# Fitting a nanobody to a RelE/ParE family toxin

How does a binder cover a greasy patch that has charged residues all around it? This site, on a type II toxin-antitoxin system RelE/ParE family toxin from Planctomycetia, mixes helical valines and leucines with lysines, glutamates and an exposed stretch of strand. Burying hydrocarbon is generally favorable, but polar groups that lose their water need new partners.

Target sequence: MKYEVVLSLEAVEDVLRITITSQAKAEVVKAAKQIQEALCDDPAGAGEHLSEGLYFIDREPLRGFYTIDKDEMTVEIVQVKLV

Starting nanobody: QVQLVESGGGLVQAGDSLRLSCAASGRTRSILDMAWFRQAPGKEREFVAAINRKLGITYYADSVRGRFTISKDNAKNTVNLRMNSLKSEDTAIYYCAASKGLKIDDTLPPEEFDYWGQGTQVTVSS

In silico complex, binder last:
């Protein structure tokens, strides 16, 4: 059973801002999509546990911060930063 | 999986307006961008318009800017294309497309879109 990976409004704004200002826009767009794909099967195993139900995962040049809702089978990416 | 179904195509006269709709179903919460492409006989599929589902930011090909308007209805999970001042050059099969990736410019190649509808024919007679 696969998780549905959803970006919060803040995460979408983060990706947009990073993409607009990047000299390598294609790499940013690709990394964001790779994060979404990596979290579909085993989101707890794919990233690192940070604290209090929060995880992160890196796909250079991005770090995505996310939460897992096992009952709804959803992963929410709540923030995205450059690494 | 996401399924996209277009509707609203038809035969109209130059100068007329037409409204296309694209209904999305399935795991649609993962979709960031939705777009319209079109393909005339013997030509490559070309970008028409796109909208970001969360932010509502829109992009248009130069050939349709000012005449076409893309909009979303999140409650109905649809994206619409209102086409005003239609020309014979607008005759094509119109395809709805969706992407899990965020693309920000008007040069969005078809390869960046993960899901496609079957298309709806728009024919504009003189």

Nothing was assayed: all structures and effects on binding are a model's predictions. Residues are numbered sequentially along each chain, not by an antibody scheme.

Of the nanobody's binding loops, CDR1 initially lay along the target's strand, CDR2 met the start of the following helix, and CDR3 reached across the helices. Each mutant was built on the running best and compared with it.

## K103L

The CDR3 lysine K103 had no steady contact with the target. The modeled complex suggested that K103L tightened binding, and it became the running best. The leucine found no steady partner either, although neighboring I104 now touched target K25. The contacts offer no clear explanation.

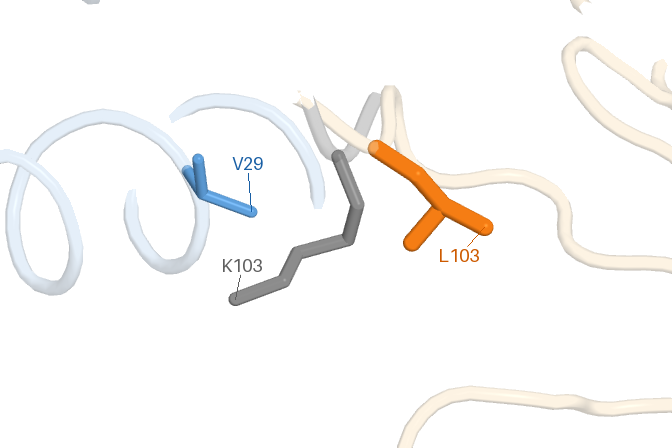
K103L near target V29, with the old side chain gray, the new one orange and target residues blue. These views use one predicted model apiece and draw its polar contacts as dashes; the text goes by what most predictions agree on, which may be fewer bonds.

## L32V

In CDR1, L32 rested against target L7. The L32V mutation compromised predicted affinity and was dropped. Valine, a carbon shorter, made no steady target contact here, so the change probably gave up some hydrophobic burial.

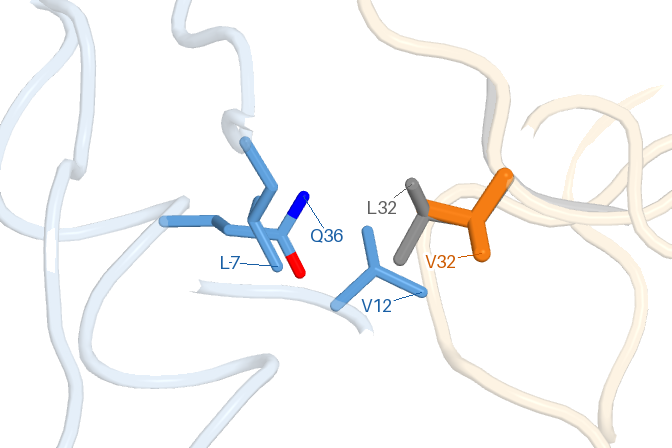
L32V with target L7, V12 and Q36.

## L102V, I104V and E112N

In CDR3, L102 touched target V15 and L16, I104 touched target T19 and K25, and E112's backbone hydrogen-bonded to target K33. With L102V, I104V and E112N, the computed result was an improvement in binding, and all three were kept.

Those contacts survived, and V102 also reached target V12. Binder L103 settled against target V29, and binder K100 formed a salt bridge with target E37. Smaller side chains may have seated the loop better, though no single change can take the credit.

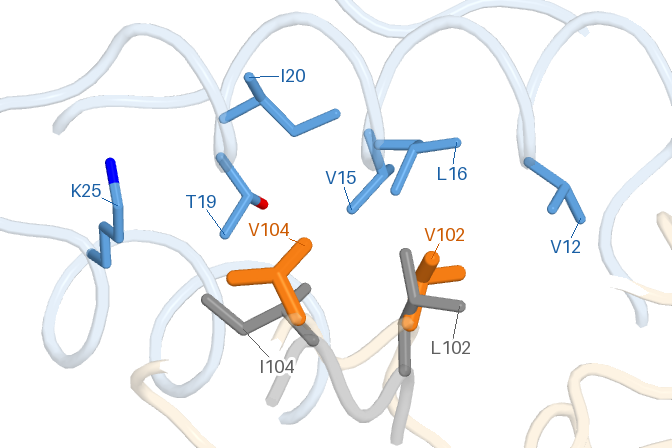
L102V and I104V with target V12, V15, L16, T19, I20 and K25.

## D105E

D105, in CDR3, had no steady target partner. According to the model, D105E likely diminished binding, so aspartate stayed. The longer acid also lacked a partner, and the contacts leave the loss unexplained.

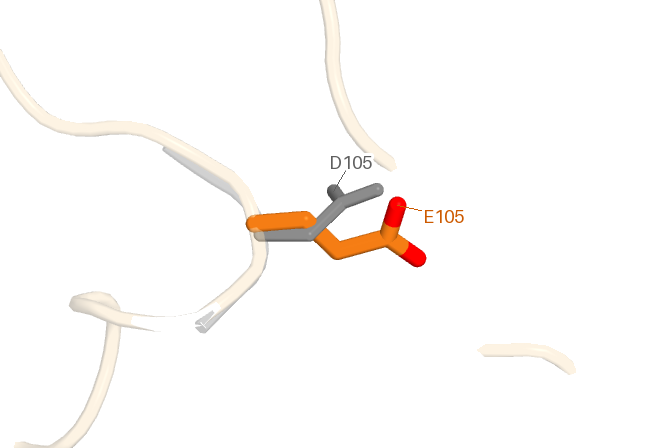
D105E, with no target residue close enough to draw.

## D33T and K100R

Binder D33, in CDR1, made no steady contact, while CDR3's K100 had a backbone hydrogen bond to target Q36 and a salt bridge to target E37. The D33T and K100R variant's predicted grip was tighter than before, making it the running best. Arginine preserved lysine's interactions, and binder L32 gained contact with target V12. Either change could have been responsible.

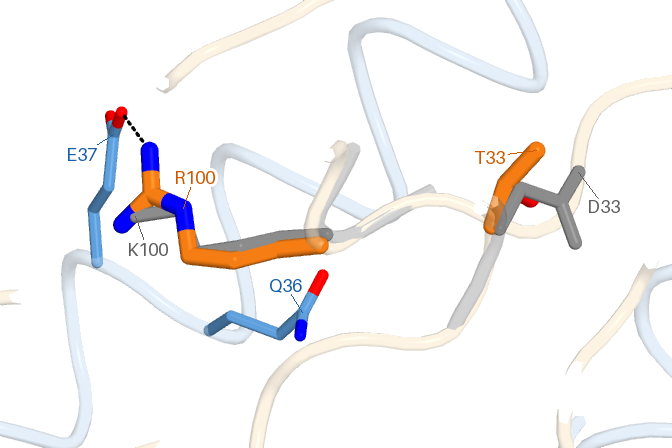
K100R and D33T with target Q36 and E37.

## R100V, V102A and T107Y

Within CDR3, R100 engaged target Q36 and E37, V102 covered target V12, V15 and L16, and T107 touched target K25 and V29. Together, R100V, V102A and T107Y appeared to impair modeled binding and were discarded. The tyrosine added target A26, but V100 could not form the salt bridge and A102 fell short of target V12. Those losses may have outweighed the gains.

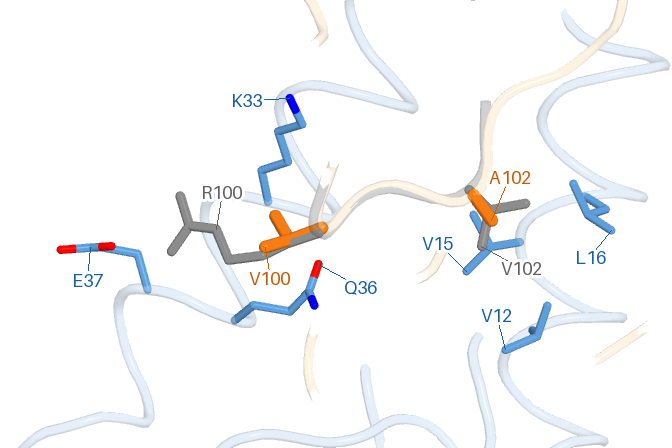
V102A and R100V with target V12, V15, L16, K33, Q36 and E37.

## R27H, G101A and D114Y

CDR1's R27 hydrogen-bonded to the backbone of target K2 and lay against target E4. In CDR3, G101 grazed target K33, with which D114 formed a salt bridge. The modeled complex suggested that R27H, G101A and D114Y loosened binding greatly, and none was kept.

Histidine lost the bond to K2, Y114 replaced its salt bridge with a hydrogen bond and packing, and binder R100 parted from target E37. Weaker charge pairing is a plausible cause.

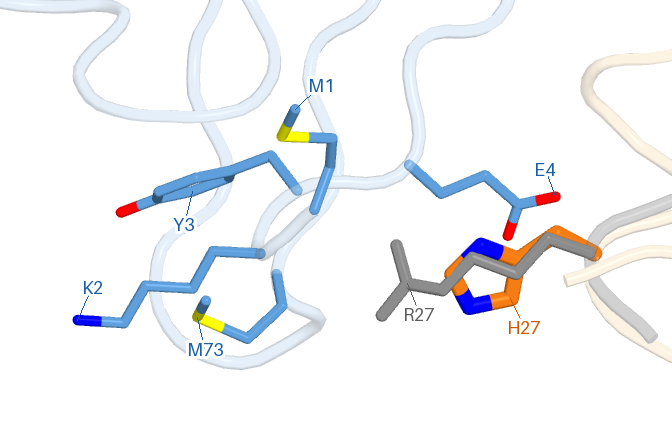
R27H with target M1, K2, Y3, E4 and M73.

## R27Y

R27, with its contacts to target K2 and E4, was next changed alone. The R27Y mutation left predicted affinity about the same, and arginine stayed. Tyrosine lay against E4 without bonding to K2, suggesting that this hydrogen bond was dispensable.

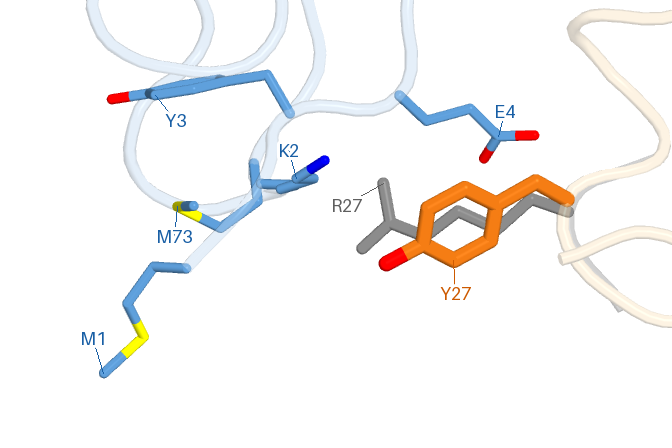
R27Y with target M1, K2, Y3, E4 and M73.

## R27K, S30H and L55N

Binder R27 met target K2 and E4, binder S30 skimmed the strand, and CDR2's L55 covered target L9, V12 and E13. With R27K, S30H and L55N, the computed result was a large loss of binding, so the running best stood.

H30 hydrogen-bonded to target E4 and N55 to target E13, but K27 made only glancing contact and the leucine's packing vanished. The new polar bonds may have been poor compensation for uncovered hydrocarbon.

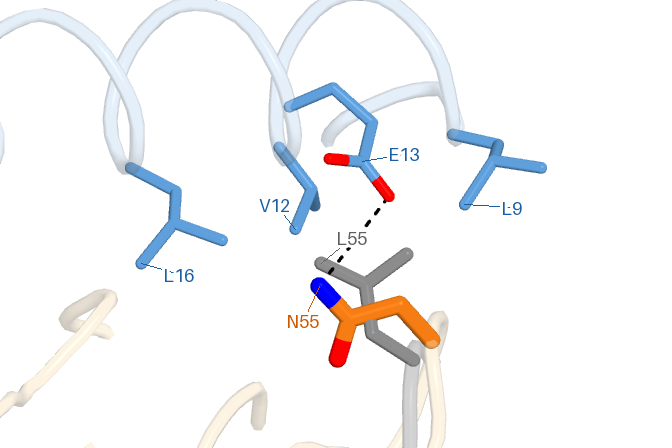
L55N with target L9, V12, E13 and L16.

## D106Y and T107Y

CDR3's D106 and T107 both leaned on target K25, and T107 also on target V29. According to the model, D106Y with T107Y likely diminished binding sharply, and the pair was dropped. Y106 still touched K25, but Y107 had no steady contact, and binder R100 came near the like charge of target K33. Adjacent bulky rings may have displaced the loop.

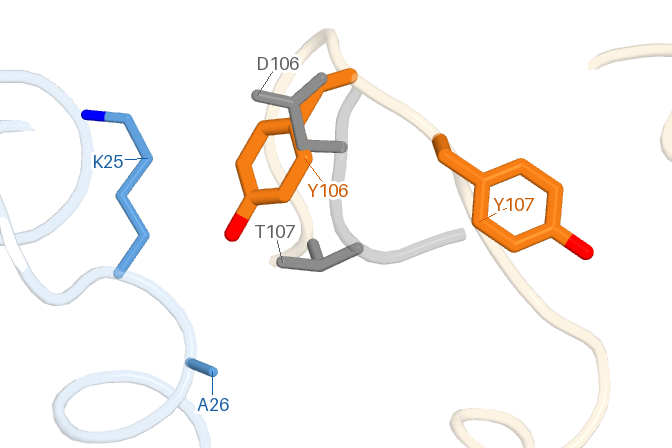
T107Y and D106Y near target K25 and A26, with the old binder laid onto the new pose.

## L32V on a different background

By now, binder L32 touched both L7 and V12 of the target. The L32V variant's predicted grip was tighter than before, and it was carried forward. Valine gave up L7 but held V12, while binder S30 regained a backbone hydrogen bond to target E4. The intervening changes had perhaps brought a partner within the shorter side chain's reach, which would explain the reversal.

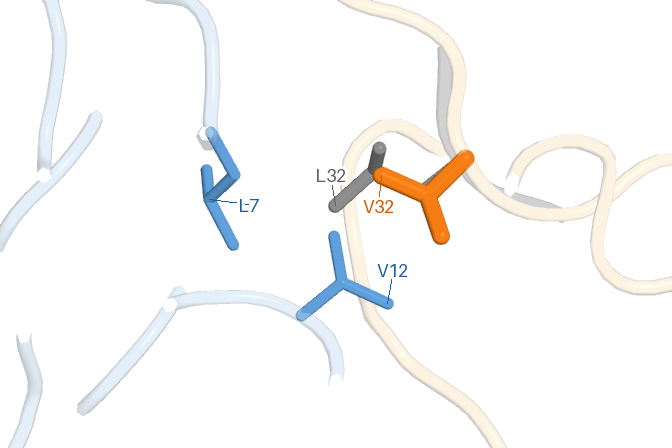
L32V with target L7 and V12.

## R27W, L55H and R100T

Binder R27 bonded to the target backbone at K2 and Y3, L55 covered target L9, V12 and E13, and R100 engaged target Q36 and E37. R27W, L55H and R100T appeared to impair modeled binding severely and were rejected. Tryptophan lay on the target without those backbone bonds, histidine shifted to target L16, and threonine lost the salt bridge. Any of these could have contributed.

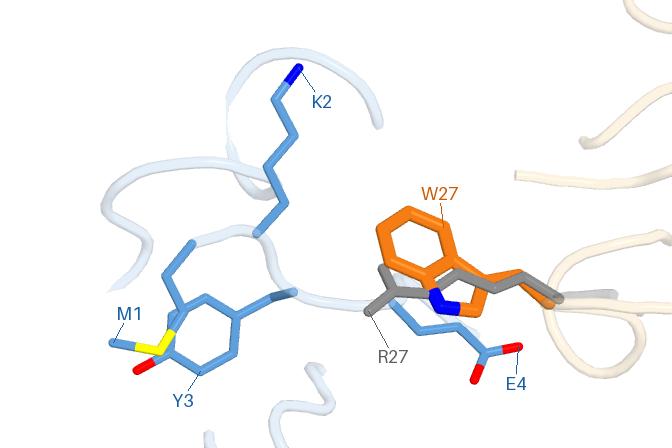
R27W with target M1, K2, Y3 and E4.

## D105E on a different background

Binder D105 still lacked a steady partner. The modeled complex suggested that D105E did not appreciably change binding this time, and it was not kept. Glutamate again made no steady contact, leaving the difference from its earlier result unexplained.

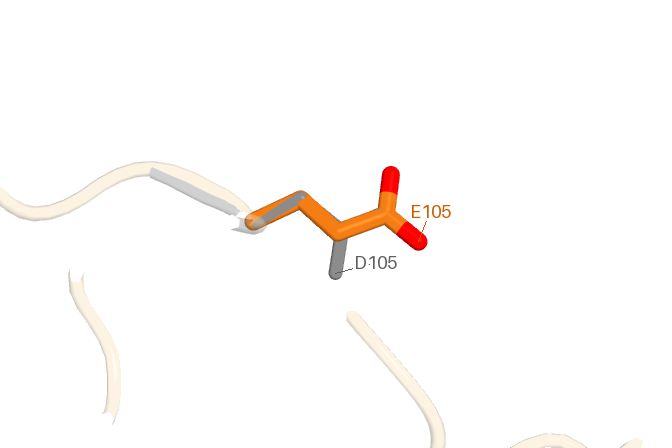
D105E, with no target residue near enough to show.

## G101F, D105E and P109I

In CDR3, G101 only brushed target K33 and Q36, while D105 and P109 had no steady contacts. The combined G101F, D105E and P109I mutations boosted predicted affinity, giving a new running best.

Phenylalanine spread over target A32, K33 and Q36, and the backbone of binder E111 bonded to that lysine. E105 and I109 remained without steady partners. A ring can cover the methylene groups of lysine and glutamine, an attractive explanation, but G101F was never tried alone.

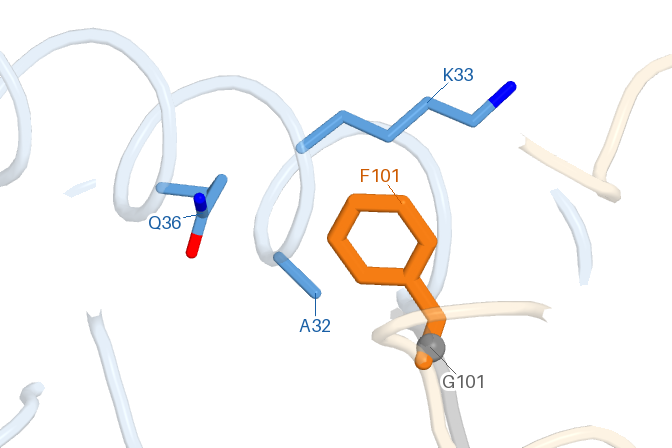
G101F with target A32, K33 and Q36.

## S30L, V102A and L103E

Binder S30 had a backbone bond to target E4, V102 covered target V12, V15 and L16, and L103 touched target V29. With S30L, V102A and L103E, the computed result was a large loss of binding, and all were discarded. CDR1 lost its backbone bonds to E4, alanine retained only L16, and glutamate scarcely reached the target. Thinner packing and a charge beside hydrocarbon probably added to the trouble along the strand.

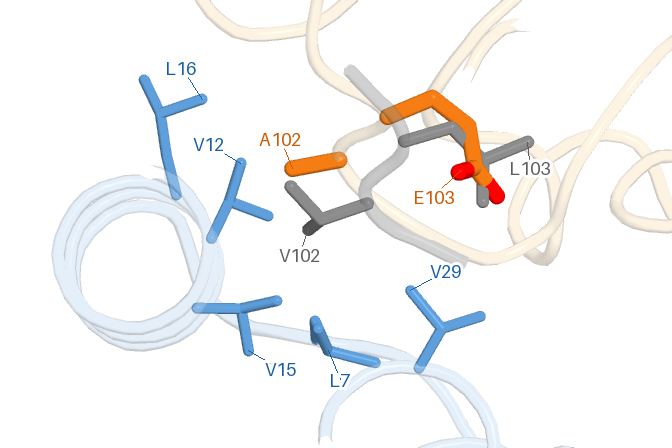
V102A and L103E with target L7, V12, V15, L16 and V29.

## L103Y

Binder L103 sat against target V29. According to the model, L103Y likely diminished binding greatly, so leucine remained. Tyrosine still touched V29, but binder E111 lost its backbone bond to target K33. The larger, more polar side chain may have fitted poorly, though the modest contact changes hardly explain so large an effect.

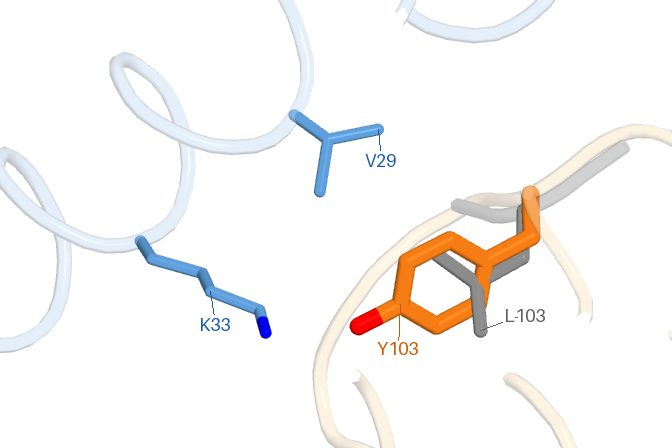
L103Y with target V29 and K33.

## I57M

CDR2's I57 just grazed target L16. The I57M variant's predicted grip was essentially no tighter or looser than before, and isoleucine stayed. Flexible methionine settled onto L16, apparently adding too little to matter.

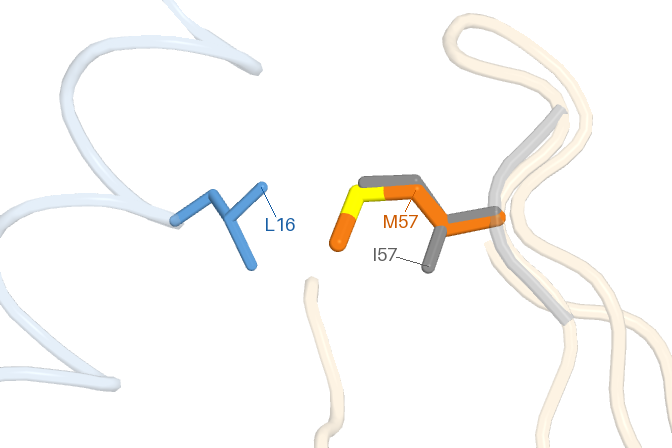
I57M with target L16.

## N52S

Also in CDR2, N52 made slight contact with target V12. N52S appeared to have little effect on modeled binding and was not adopted. Serine had no steady contact, and binder K54 traded target L7 and V12 for S8 and L9, perhaps an even exchange.

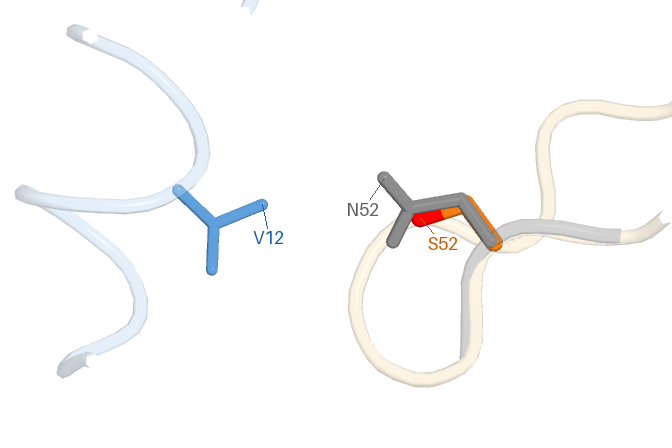
N52S with target V12.

## R29W, S30Y and I57F

Binder R29 and S30 made backbone hydrogen bonds to target E4, R29 also touched target V6, and I57 grazed target L16. The modeled complex suggested that R29W, S30Y and I57F loosened binding, and they were dropped. W29 and Y30 both contacted E4, and F57 covered L16, but the backbone bonds disappeared. The rings may have disturbed CDR1's alignment with the strand.

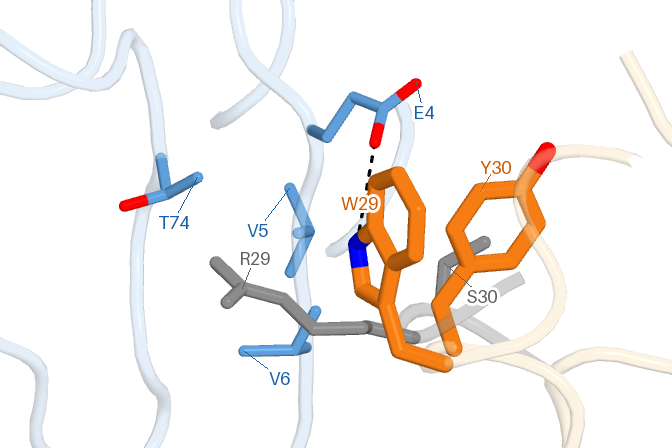
S30Y and R29W with target E4, V5, V6 and T74.

## The final design

The overall best carried L32V, D33T, K100R, G101F, L102V, K103L, I104V, D105E, P109I and E112N. It was predicted to bind far better than the start, with a confidently modeled interface.

Final sequence: QVQLVESGGGLVQAGDSLRLSCAASGRTRSIVTMAWFRQAPGKEREFVAAINRKLGITYYADSVRGRFTISKDNAKNTVNLRMNSLKSEDTAIYYCAASRFVLVEDTLIPENFDYWGQGTQVTVSS

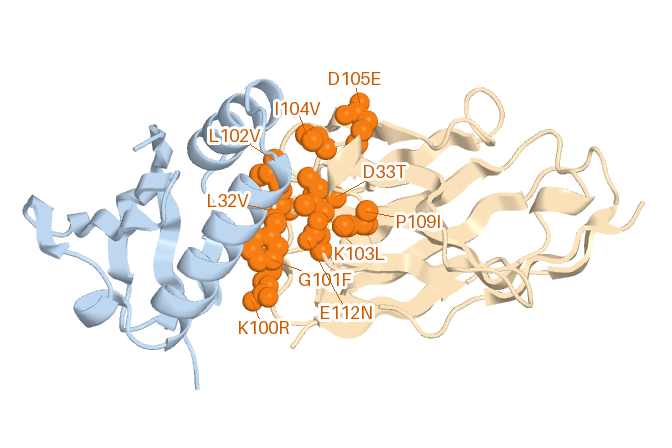
The final complex, with the target pale blue, the binder pale orange and side chains that differ from the start as orange spheres.

## What this target wants

The predictions favor a CDR3 with modest aliphatic side chains against the helices: valine at 102 on target V12, V15 and L16, leucine at 103 on target V29, and valine at 104 on target T19 and K25. The favored combinations also put a ring at 101 over target A32, K33 and Q36, and a long, positive side chain at 100.

Elsewhere, they favor backbone hydrogen bonds from binder 29 and 30 to target E4, and aliphatic residues at binder 32 and 55 against target V12. The best length at 32 depended on the surrounding design, while binder 27, 52 and 57 each tolerated a substitution.

The clearest thing to avoid is tyrosine at binder 103. With less certainty, since these changes came in groups, the predictions also disfavor bulk at 30, polar residues at 55, short neutral ones at 100, alanine at 102, an acid at 103 and paired tyrosines at 106 and 107.